Q: A cysteine on one of the target's strands is surrounded by the heavy-chain loops of an antibody Fv. The target is a DUF7683 domain-containing protein from Vibrionaceae, possibly just one domain of it.

Target sequence: MFELEFFDKETEELLEERTLSALTNEDVYRIFGFHLEGNCADVDFEQLKQIESIVGGSFNREGRDVFICEVQG

Starting Fv: VH: QVQLVQSGAEVKKPGSSVKVSCKASGGKFRLYSSHWVRQAPGQGLEYLGYIKHFSLTSNYNEKFKGRVTITADKSTSTAYMELSSLRSEDTAVYYCARRDQRVGGDDSEYWGQGTMVTVSS VL: DVVMTQSPLSLPVTLGQPASISCRSSQSLVNSYGDTMLYWFQQRPGQSPRRLIYKVSNRDSGVPDRFSGSGSGTDFTLKISRVEAEDVGVYYCMQAVQDLLTFGQGTKLEIK

Here is the predicted structure of the unmutated complex.
């Protein structure tokens, strides 16, 4: 299972967390080119767009650093 | 730059416990792991274990399993190492280190100033 | 456990001369992402360890270019092209291919 983590670029405070129930290990490998293996990775603009297309909705990335983390997987 | 500040020196009796803290000012705490290393007088570096800050999963050098507990508090950006059933051979400087755990991250690593723990009767 | 073996354990060097420290691992340090997880640290007398080199050959910020790392697989070398008085201390290699880290025994560099 995967989570998105959104941090304020200036304050480095956690602003938002989103569980990605629809995202699979296969999706992550296709988007990132690697498996997370219980760790986190940076998410760039194109990667976030691909995640949105799979899970639906739109995420606010303005002024934020975005990470994906694998939990209990 | 991230600075790691450890709690102050401690003098302990055999059989007691010590809990050392390691706090950072700023940074994205969840992207790091904390690692604990000790150095007895005149000796090399000895690894104790780690905690991954996001998942709060920890593991320990087998030598210390049953005596060491490593924890973290996300709200205060602080990692802790507790060593129980202290013996004179546990006398050492205890260091914390914080390492970037991201796949493809920036490889950042920070060390605390060390905490002297003296175990004597 | 990955065992890390350094040689020599004691390294007296004349100022201005090169120094070379060897580190051997009991198994490959290449992780599933293709990175080689070998690190070098310097510990000056009375100080915390300081990372010099990460992932075999990358110098940390502020590390002089007289320090260089090389190697692959299980055999690694730290070189100092011209030893200066400030280089006195103990040098450690470390593996991070596993989550549980292990250090070499240390190499004490002294000026003759």
């Amino acid at each position: 299972m995967f989570e998105l983590e959104f941090f304020d670029k200036e304050t480095e405070e956690l602003l938002e967390e989103r569980t990605l129930s629809a995202l699979t290990n296969e999706d992550v490998y296709r988007i990132f080119g690697f498996h997370l293996e219980g760790n986190c990775a940076d998410v760039d603009f194109e990667q976030l767009k691909q995640i949105e297309s799979i899970v639906g909705g739109s995420f606010n990335r303005e002024g934020r650093d975005v990470f994906i983390c694998e939990v209990q997987g | 730059q991230v600075q790691l500040v450890q709690s102050g020196a401690e003098v302990k009796k055999p059989g007691s416990s010590v809990k050392v803290s390691c706090k950072a000012s700023g940074g994205k705490f969840r992207l790091y792991s904390s690692h604990w290393v000790r150095q007895a007088p005149g000796q090399g570096l000895e690894y104790l274990g780690y905690i991954k800050h996001f998942s709060l999963t920890s593991n320990y050098n087998e030598k210390f399993k049953g005596r060491v507990t490593i924890t973290a508090d996300k709200s205060t950006s602080t990692a802790y190492m507790e060593l129980s059933s202290l013996r004179s051979e546990d006398t050492a400087v205890y260091y914390c280190a914080r390492r970037d755990q991201r796949v493809g991250g920036d490889d950042s690593e920070y060390w605390g100033q060390g905490t002297m723990v003296t175990v004597s009767s | 456990d990955v065992v890390m073996t350094q040689s020599p354990l004691s390294l007296p060097v004349t100022l201005g001369q090169p120094a070379s420290i060897s580190c051997r691992s009991s198994q490959s340090l290449v992780n599933s992402y293709g990175d080689t997880m070998l690190y070098w640290f310097q510990q000056r007398p009375g100080q915390s360890p300081r990372r010099l080199i990460y992932k075999v050959s990358n110098r940390d910020s502020g590390v002089p270019d007289r320090f260089s790392g090389s190697g692959s697989g299980t055999d690694f070398t730290l070189k100092i092209s011209r030893v200066e008085a400030e280089d006195v201390g103990v040098y450690y290699c470390m593996q991070a291919v596993q989550d549980l880290l292990t250090f070499g025994q240390g190499t004490k560099l002294e000026i003759k």

How do they fit together?

A: The structures and binding effects here all come from computational prediction, not measurement. Numbering runs sequentially along each chain, with binder residues marked heavy or light.

The cysteine is target Cys40. Heavy Leu31, Phe54 and Arg102 rest against it, and heavy Val103 pairs with it backbone to backbone. The target also offers aromatic surfaces at Phe7, Phe34 and Phe67, and acidic side chains that form salt bridges with heavy Lys28, Arg30 and Arg102.

Q: What does the first trial, heavy Arg30Lys in CDR-H1, do?

A: Computed binding stays about the same. Lysine keeps arginine's salt bridges to target Glu5 and Glu17 but loses contact with Leu14, which suggests that either positive side chain serves here. The parent sequence, meaning the best design so far, keeps arginine.

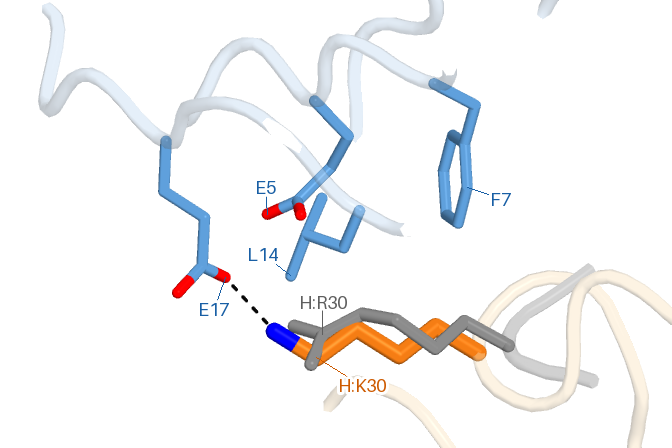
Heavy Arg30Lys, with the old side chain gray, the new one orange, and target Glu5, Phe7, Leu14 and Glu17 blue. Here and below, any dashes link polar atoms that lie close in one sampled model; the text goes by what most predictions agree on, which may be fewer bonds.

Q: And heavy Val103Ile, in CDR-H3?

A: It ranks about level with the parent sequence, so valine stays. Both residues lie against target Phe34 and make the backbone hydrogen bond to Cys40. The larger isoleucine also reaches target Leu36 and Asn39, with no evident benefit.

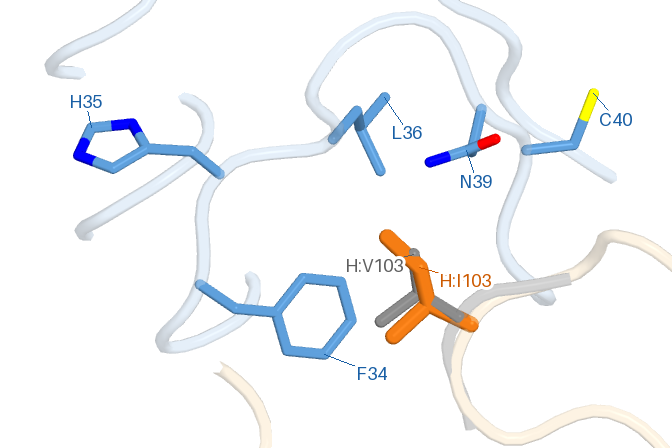
Heavy Val103Ile beside target Phe34, Leu36, Asn39 and Cys40.

Q: How does heavy Phe54Trp, in CDR-H2, fare?

A: It ranks better and enters the parent sequence. Phenylalanine contacts target Glu3, Glu5, Cys40, Cys69 and Val71. Tryptophan keeps the cysteines, trades the others for Gly38 and Asn39, and hydrogen bonds to the target backbone at Gly38 and Glu70. A broad ring that can also donate a hydrogen bond plausibly suits this exposed backbone.

CDR-H1 adjusts too. Heavy Arg30 gains a salt bridge to target Glu3, heavy Lys28 shifts its packing from target Asp65 to Glu12, and heavy Gly27 loses its backbone hydrogen bond to that glutamate.

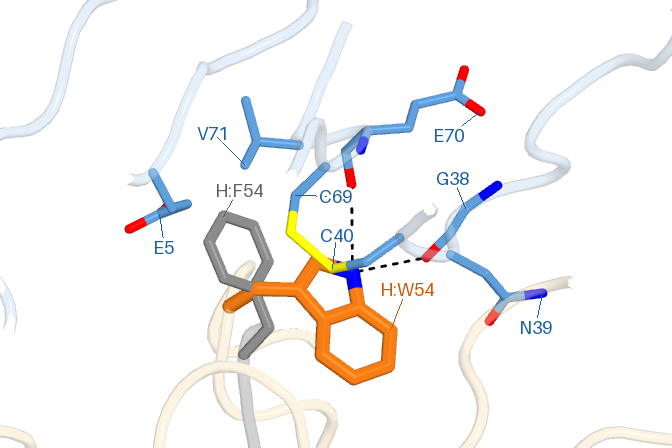
Heavy Phe54Trp among target Gly38, Asn39, Cys40, Cys69 and Glu70.

Q: What about heavy Lys52Tyr, in the same loop?

A: Computed binding goes down sharply, and lysine is retained. In the parent sequence it hydrogen bonds to the backbone of target Gly38, which tyrosine only grazes. Heavy Trp54 also loses its bond to target Glu70, so the bulky ring may be unsettling its neighbour.

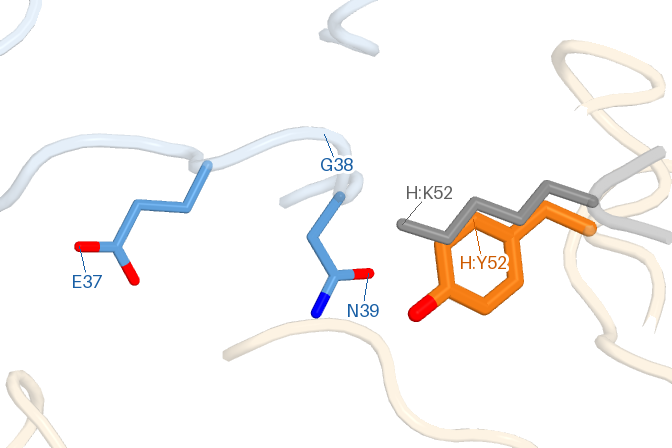
Heavy Lys52Tyr near target Glu37, Gly38 and Asn39.

Q: What happens with light Ser32Gly, in CDR-L1?

A: The design ranks lower, so serine remains. Serine hydrogen bonds to target Glu37, whereas glycine has no side chain and makes no lasting contact. The missing bond is the likely cost.

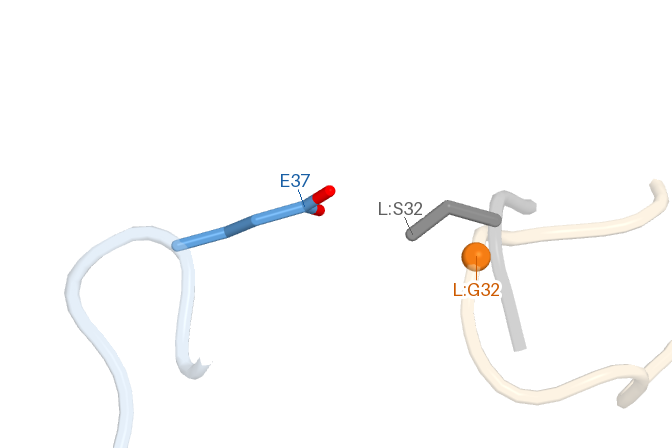
Light Ser32Gly opposite target Glu37.

Q: Where does heavy Arg102Tyr, in CDR-H3, rank?

A: Far lower, and it is dropped. Tyrosine still covers target Cys40 and Phe67 and touches Asp42, but a neutral ring cannot replace arginine's salt bridge to that aspartate. Heavy Val103 gains a backbone bond to target Asp42, while hydrogen bonds from heavy Gln101 to target Asn39 and from light Tyr33 to target His35 disappear. Packing alone seems insufficient here.

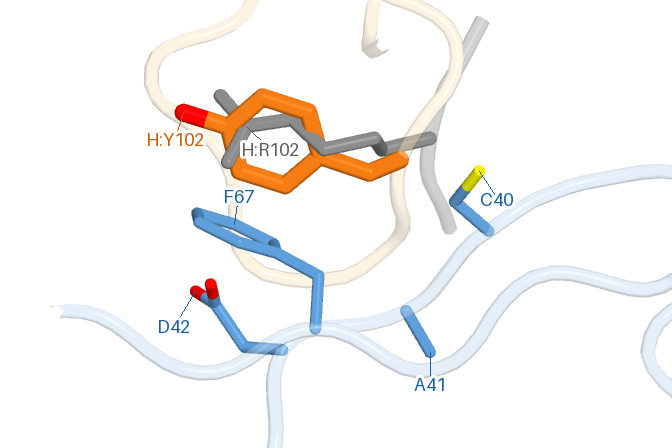
Heavy Arg102Tyr with target Cys40, Ala41, Asp42 and Phe67.

Q: What does light Ser32Lys do?

A: It is predicted to impair binding and is not kept. Lysine lies along target Glu37 and replaces serine's hydrogen bond with a salt bridge. However, heavy Gln101 loses its bond to target Asn39, and light Tyr33 its bond to the backbone of target Leu36. Accommodating the long side chain may cost more than the charge pair returns.

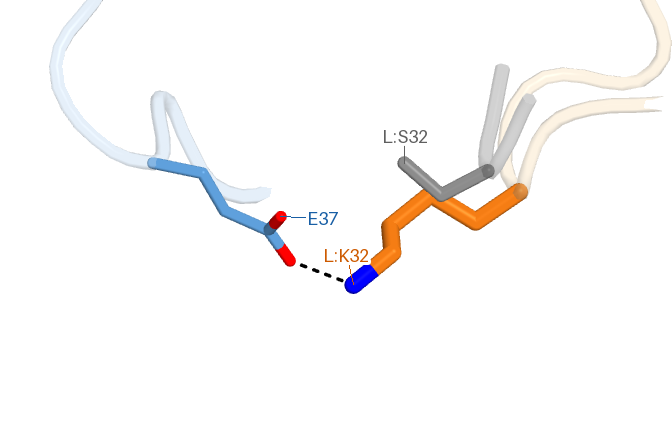
Light Ser32Lys beside target Glu37.

Q: And heavy Lys52Val?

A: That ranks far worse, leaving lysine in place. The short, nonpolar valine loses the bond to target Gly38 and finds no stable partner. Other links go too: heavy Trp54 to target Glu70, heavy Ser55 to target Val71, and the salt bridge from heavy Lys28 to target Glu12. Taken with tyrosine, this suggests the position needs lysine's flexible reach and amino tip.

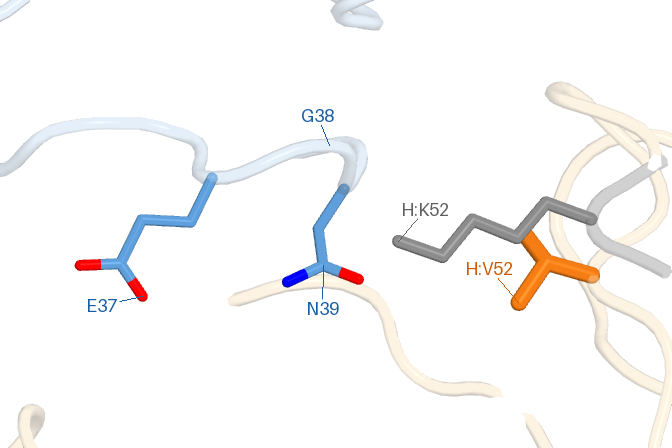
Heavy Lys52Val with target Glu37, Gly38 and Asn39.

Q: How does heavy Gly27His, in CDR-H1, compare?

A: It ranks worse, so glycine stays. Either residue merely brushes target Glu12, though with histidine heavy Arg30 no longer rests against target Glu5. The position's own contacts do not explain the result.

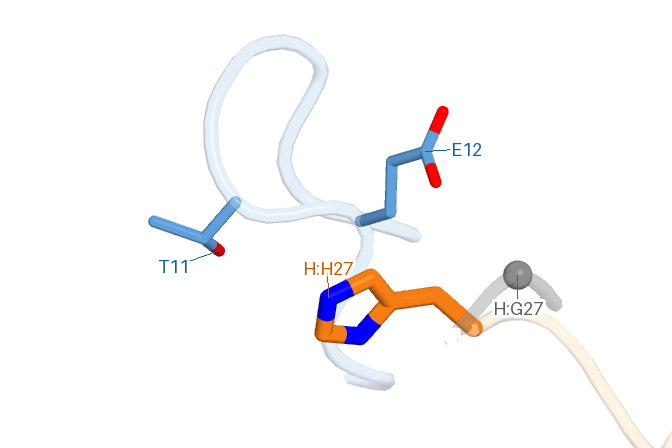
Heavy Gly27His near target Thr11 and Glu12.

Q: What comes of light Tyr33Phe, in CDR-L1?

A: Computed binding goes down, and tyrosine is retained. The ring still meets target Phe34, but without the hydroxyl the hydrogen bonds to the target backbone at His35 and Leu36 vanish. That is the visible difference, though it need not be the cause.

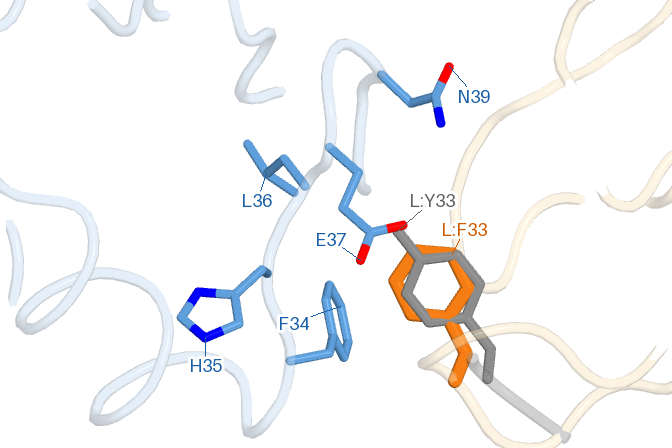
Light Tyr33Phe alongside target Phe34, His35 and Leu36.

Q: What does heavy Arg30Lys do in the current parent sequence?

A: This time it ranks higher and is carried forward. Arginine and lysine both form salt bridges to target Glu3, Glu5 and Glu17 and lean on Glu5, so the contacts offer no reason for the gain. The background differs from the first trial only by heavy Phe54Trp, suggesting that one mutation's value can depend on another.

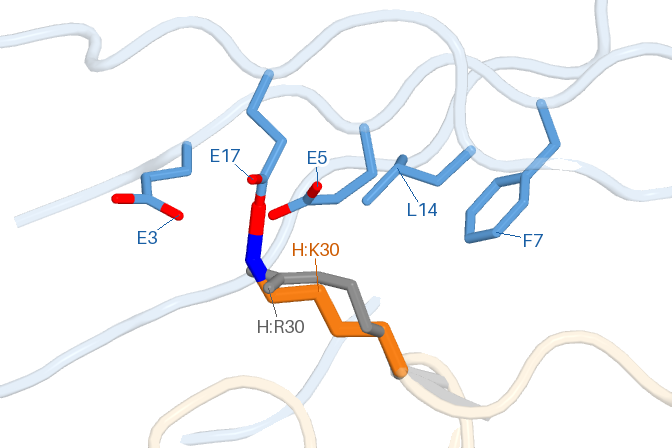
Heavy Arg30Lys among target Glu3, Glu5 and Glu17.

Q: And heavy Gly27Ile?

A: It is predicted to impair binding greatly and is discarded. Glycine's faint contact with target Glu12 goes, and heavy Lys30 loses its salt bridge to target Glu3. Since histidine also disturbs heavy position 30, the loop may rely on glycine's small size or backbone freedom.

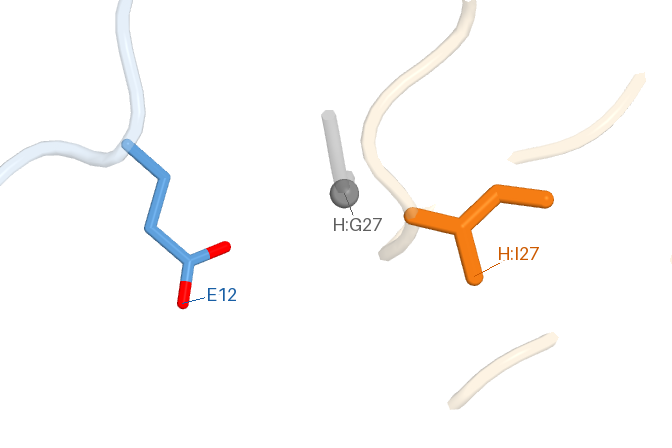
Heavy Gly27Ile near target Glu12.

Q: How does heavy Lys28Arg turn out?

A: Computed binding goes up, and arginine joins the parent sequence. Both side chains lie against target Phe7, Glu12 and Phe67, but the salt bridge moves from Glu12 to Asp65. Heavy Lys30 also settles against target Glu17. Arginine's flat, charged end probably suits a spot where aromatic rings adjoin an acid.

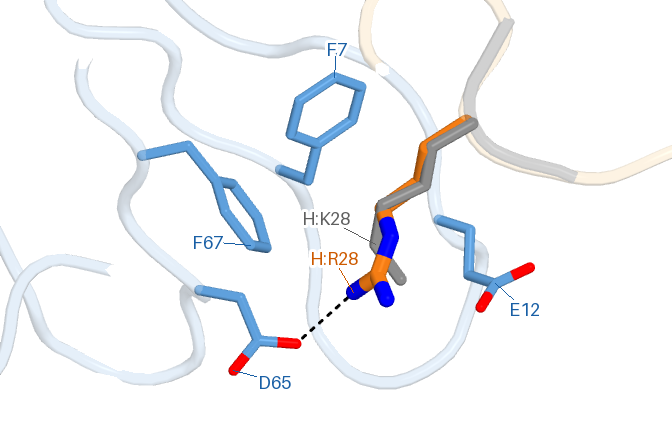
Heavy Lys28Arg with target Phe7, Glu12, Asp65 and Phe67.

Q: What about heavy Arg28Ala?

A: The design ranks far lower, so arginine stays. Alanine touches only target Phe7, giving up Glu12, Phe67 and the Asp65 salt bridge. The effect spreads: heavy Leu31 leaves target Phe67, heavy Trp54 loses its bond to target Glu70, and heavy Arg102 its salt bridge to target Asp42. New contacts from heavy Val103 to target Ala41 and Asp42 apparently cannot compensate.

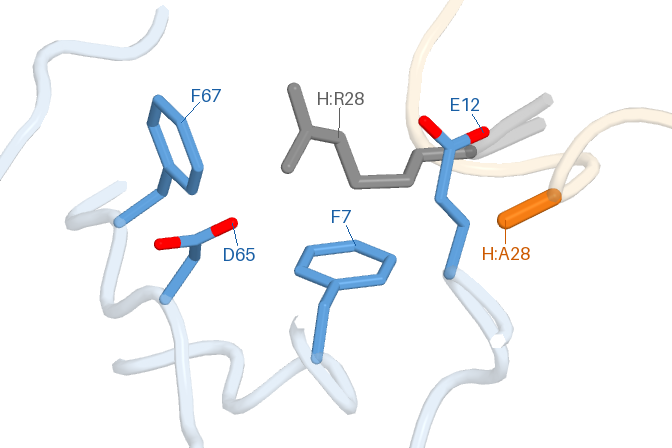
Heavy Arg28Ala beside target Phe7, Glu12, Asp65 and Phe67.

Q: And heavy Arg28Leu?

A: It also ranks far worse and is set aside. Leucine keeps contact with target Phe7 and Glu12 but misses Phe67 and cannot pair with Asp65. Light Tyr33 loses its bond to target His35 as well. Hydrophobic bulk seems a poor substitute for length and charge.

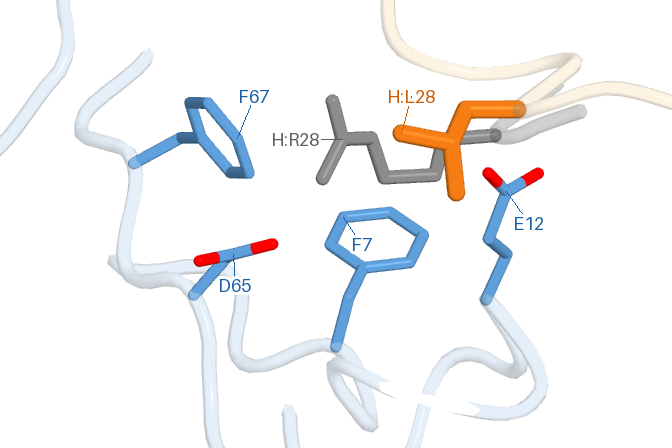
Heavy Arg28Leu among target Phe7, Glu12, Asp65 and Phe67.

Q: What does heavy Arg28Asn give?

A: A lower rank, so the parent sequence is unchanged. Asparagine touches target Phe7 and hydrogen bonds to the backbone of Glu12, but loses Phe67 and Asp65. Farther off, light Ser32 swaps target Glu37 for His35, to which light Tyr33 loses its bond. Asparagine's own hydrogen bond may be why the drop is smaller than with alanine or leucine.

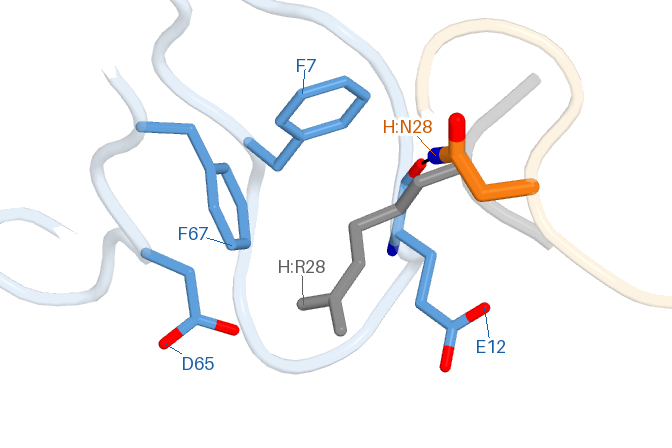
Heavy Arg28Asn near target Phe7, Glu12, Asp65 and Phe67.

Q: How does light Tyr33Leu fare?

A: Computed binding is essentially unchanged, and tyrosine stays. Leucine sits against target Phe34 and lacks the bonds to His35 and Leu36, just as phenylalanine does. Losing those bonds therefore cannot by itself account for phenylalanine's lower rank, and the contacts leave the difference unexplained.

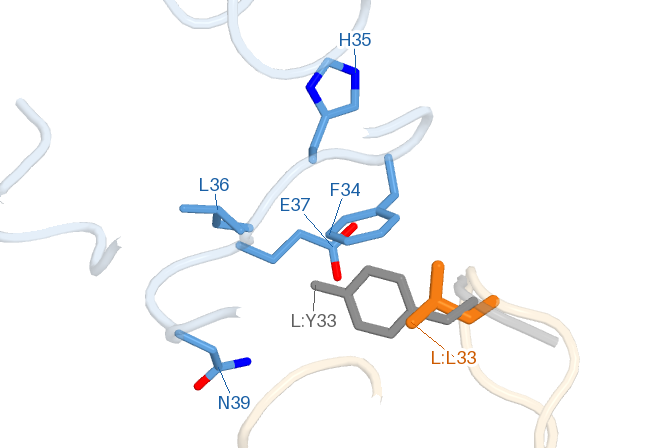
Light Tyr33Leu alongside target Phe34, His35 and Leu36.

Q: What happens with heavy Trp54His?

A: It ranks worse, and tryptophan is kept. Histidine preserves the hydrogen bonds to target Gly38 and Glu70 and the contacts with Asn39, Cys40 and Cys69, but no longer covers Gly38. Heavy Lys52 loses its bond to that glycine, and heavy Lys30 its packing against target Glu17. With phenylalanine also ranking below tryptophan, ring size appears to matter alongside hydrogen bonding.

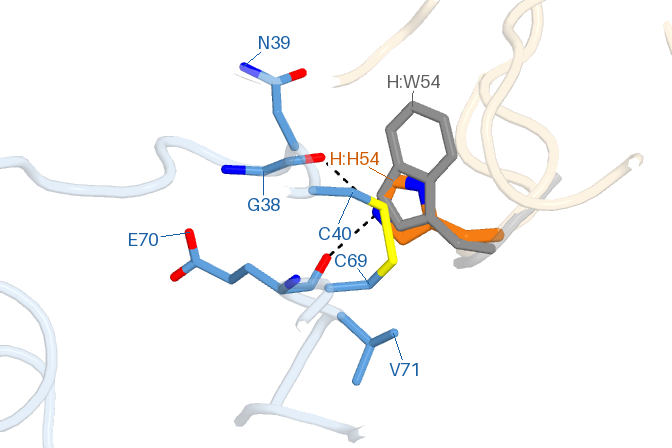
Heavy Trp54His among target Gly38, Asn39, Cys40, Cys69 and Glu70.

Q: Which design ranks best overall?

A: The one carrying heavy Lys28Arg/Arg30Lys/Phe54Trp. It ranks far better than the start, and its interface is predicted with confidence.

Final Fv: VH: QVQLVQSGAEVKKPGSSVKVSCKASGGRFKLYSSHWVRQAPGQGLEYLGYIKHWSLTSNYNEKFKGRVTITADKSTSTAYMELSSLRSEDTAVYYCARRDQRVGGDDSEYWGQGTMVTVSS VL: DVVMTQSPLSLPVTLGQPASISCRSSQSLVNSYGDTMLYWFQQRPGQSPRRLIYKVSNRDSGVPDRFSGSGSGTDFTLKISRVEAEDVGVYYCMQAVQDLLTFGQGTKLEIK

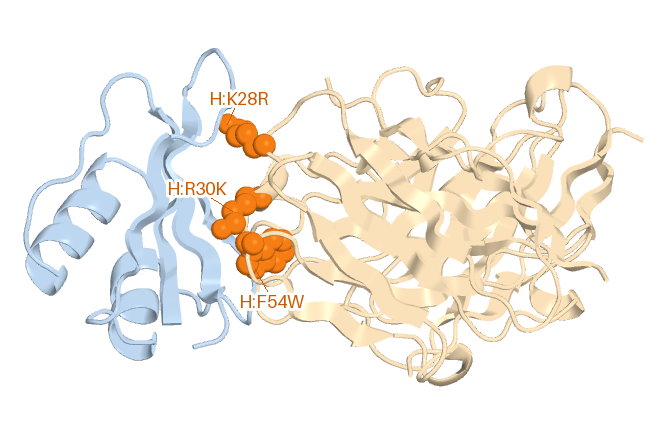
The whole final complex, with the target pale blue, the binder pale orange and the side chains of heavy Lys28Arg/Arg30Lys/Phe54Trp as orange spheres.

Q: So what does this target want from a binder?

A: The predictions favor long, positive side chains facing its acids: heavy Arg28 across target Phe7 and Phe67 to Asp65, heavy Lys30 among target Glu3, Glu5 and Glu17, and heavy Arg102 at target Asp42.

Around target Cys40 they favor a large, hydrogen-bonding ring in heavy Trp54, with heavy Lys52 reaching the backbone of target Gly38. Heavy Leu31 adds nonpolar packing, though no trial varies it, and heavy position 103 takes valine or isoleucine. On the light chain, the small, polar Ser32 suits target Glu37, while tyrosine or leucine at position 33 covers target Phe34.

They argue against bulk in place of heavy Gly27, uncharged replacements at heavy positions 28, 52 and 102, smaller rings at heavy 54, and phenylalanine at light 33. At light 32 they disfavor both glycine and lysine, so even on this acidic surface a new salt bridge does not guarantee better predicted binding.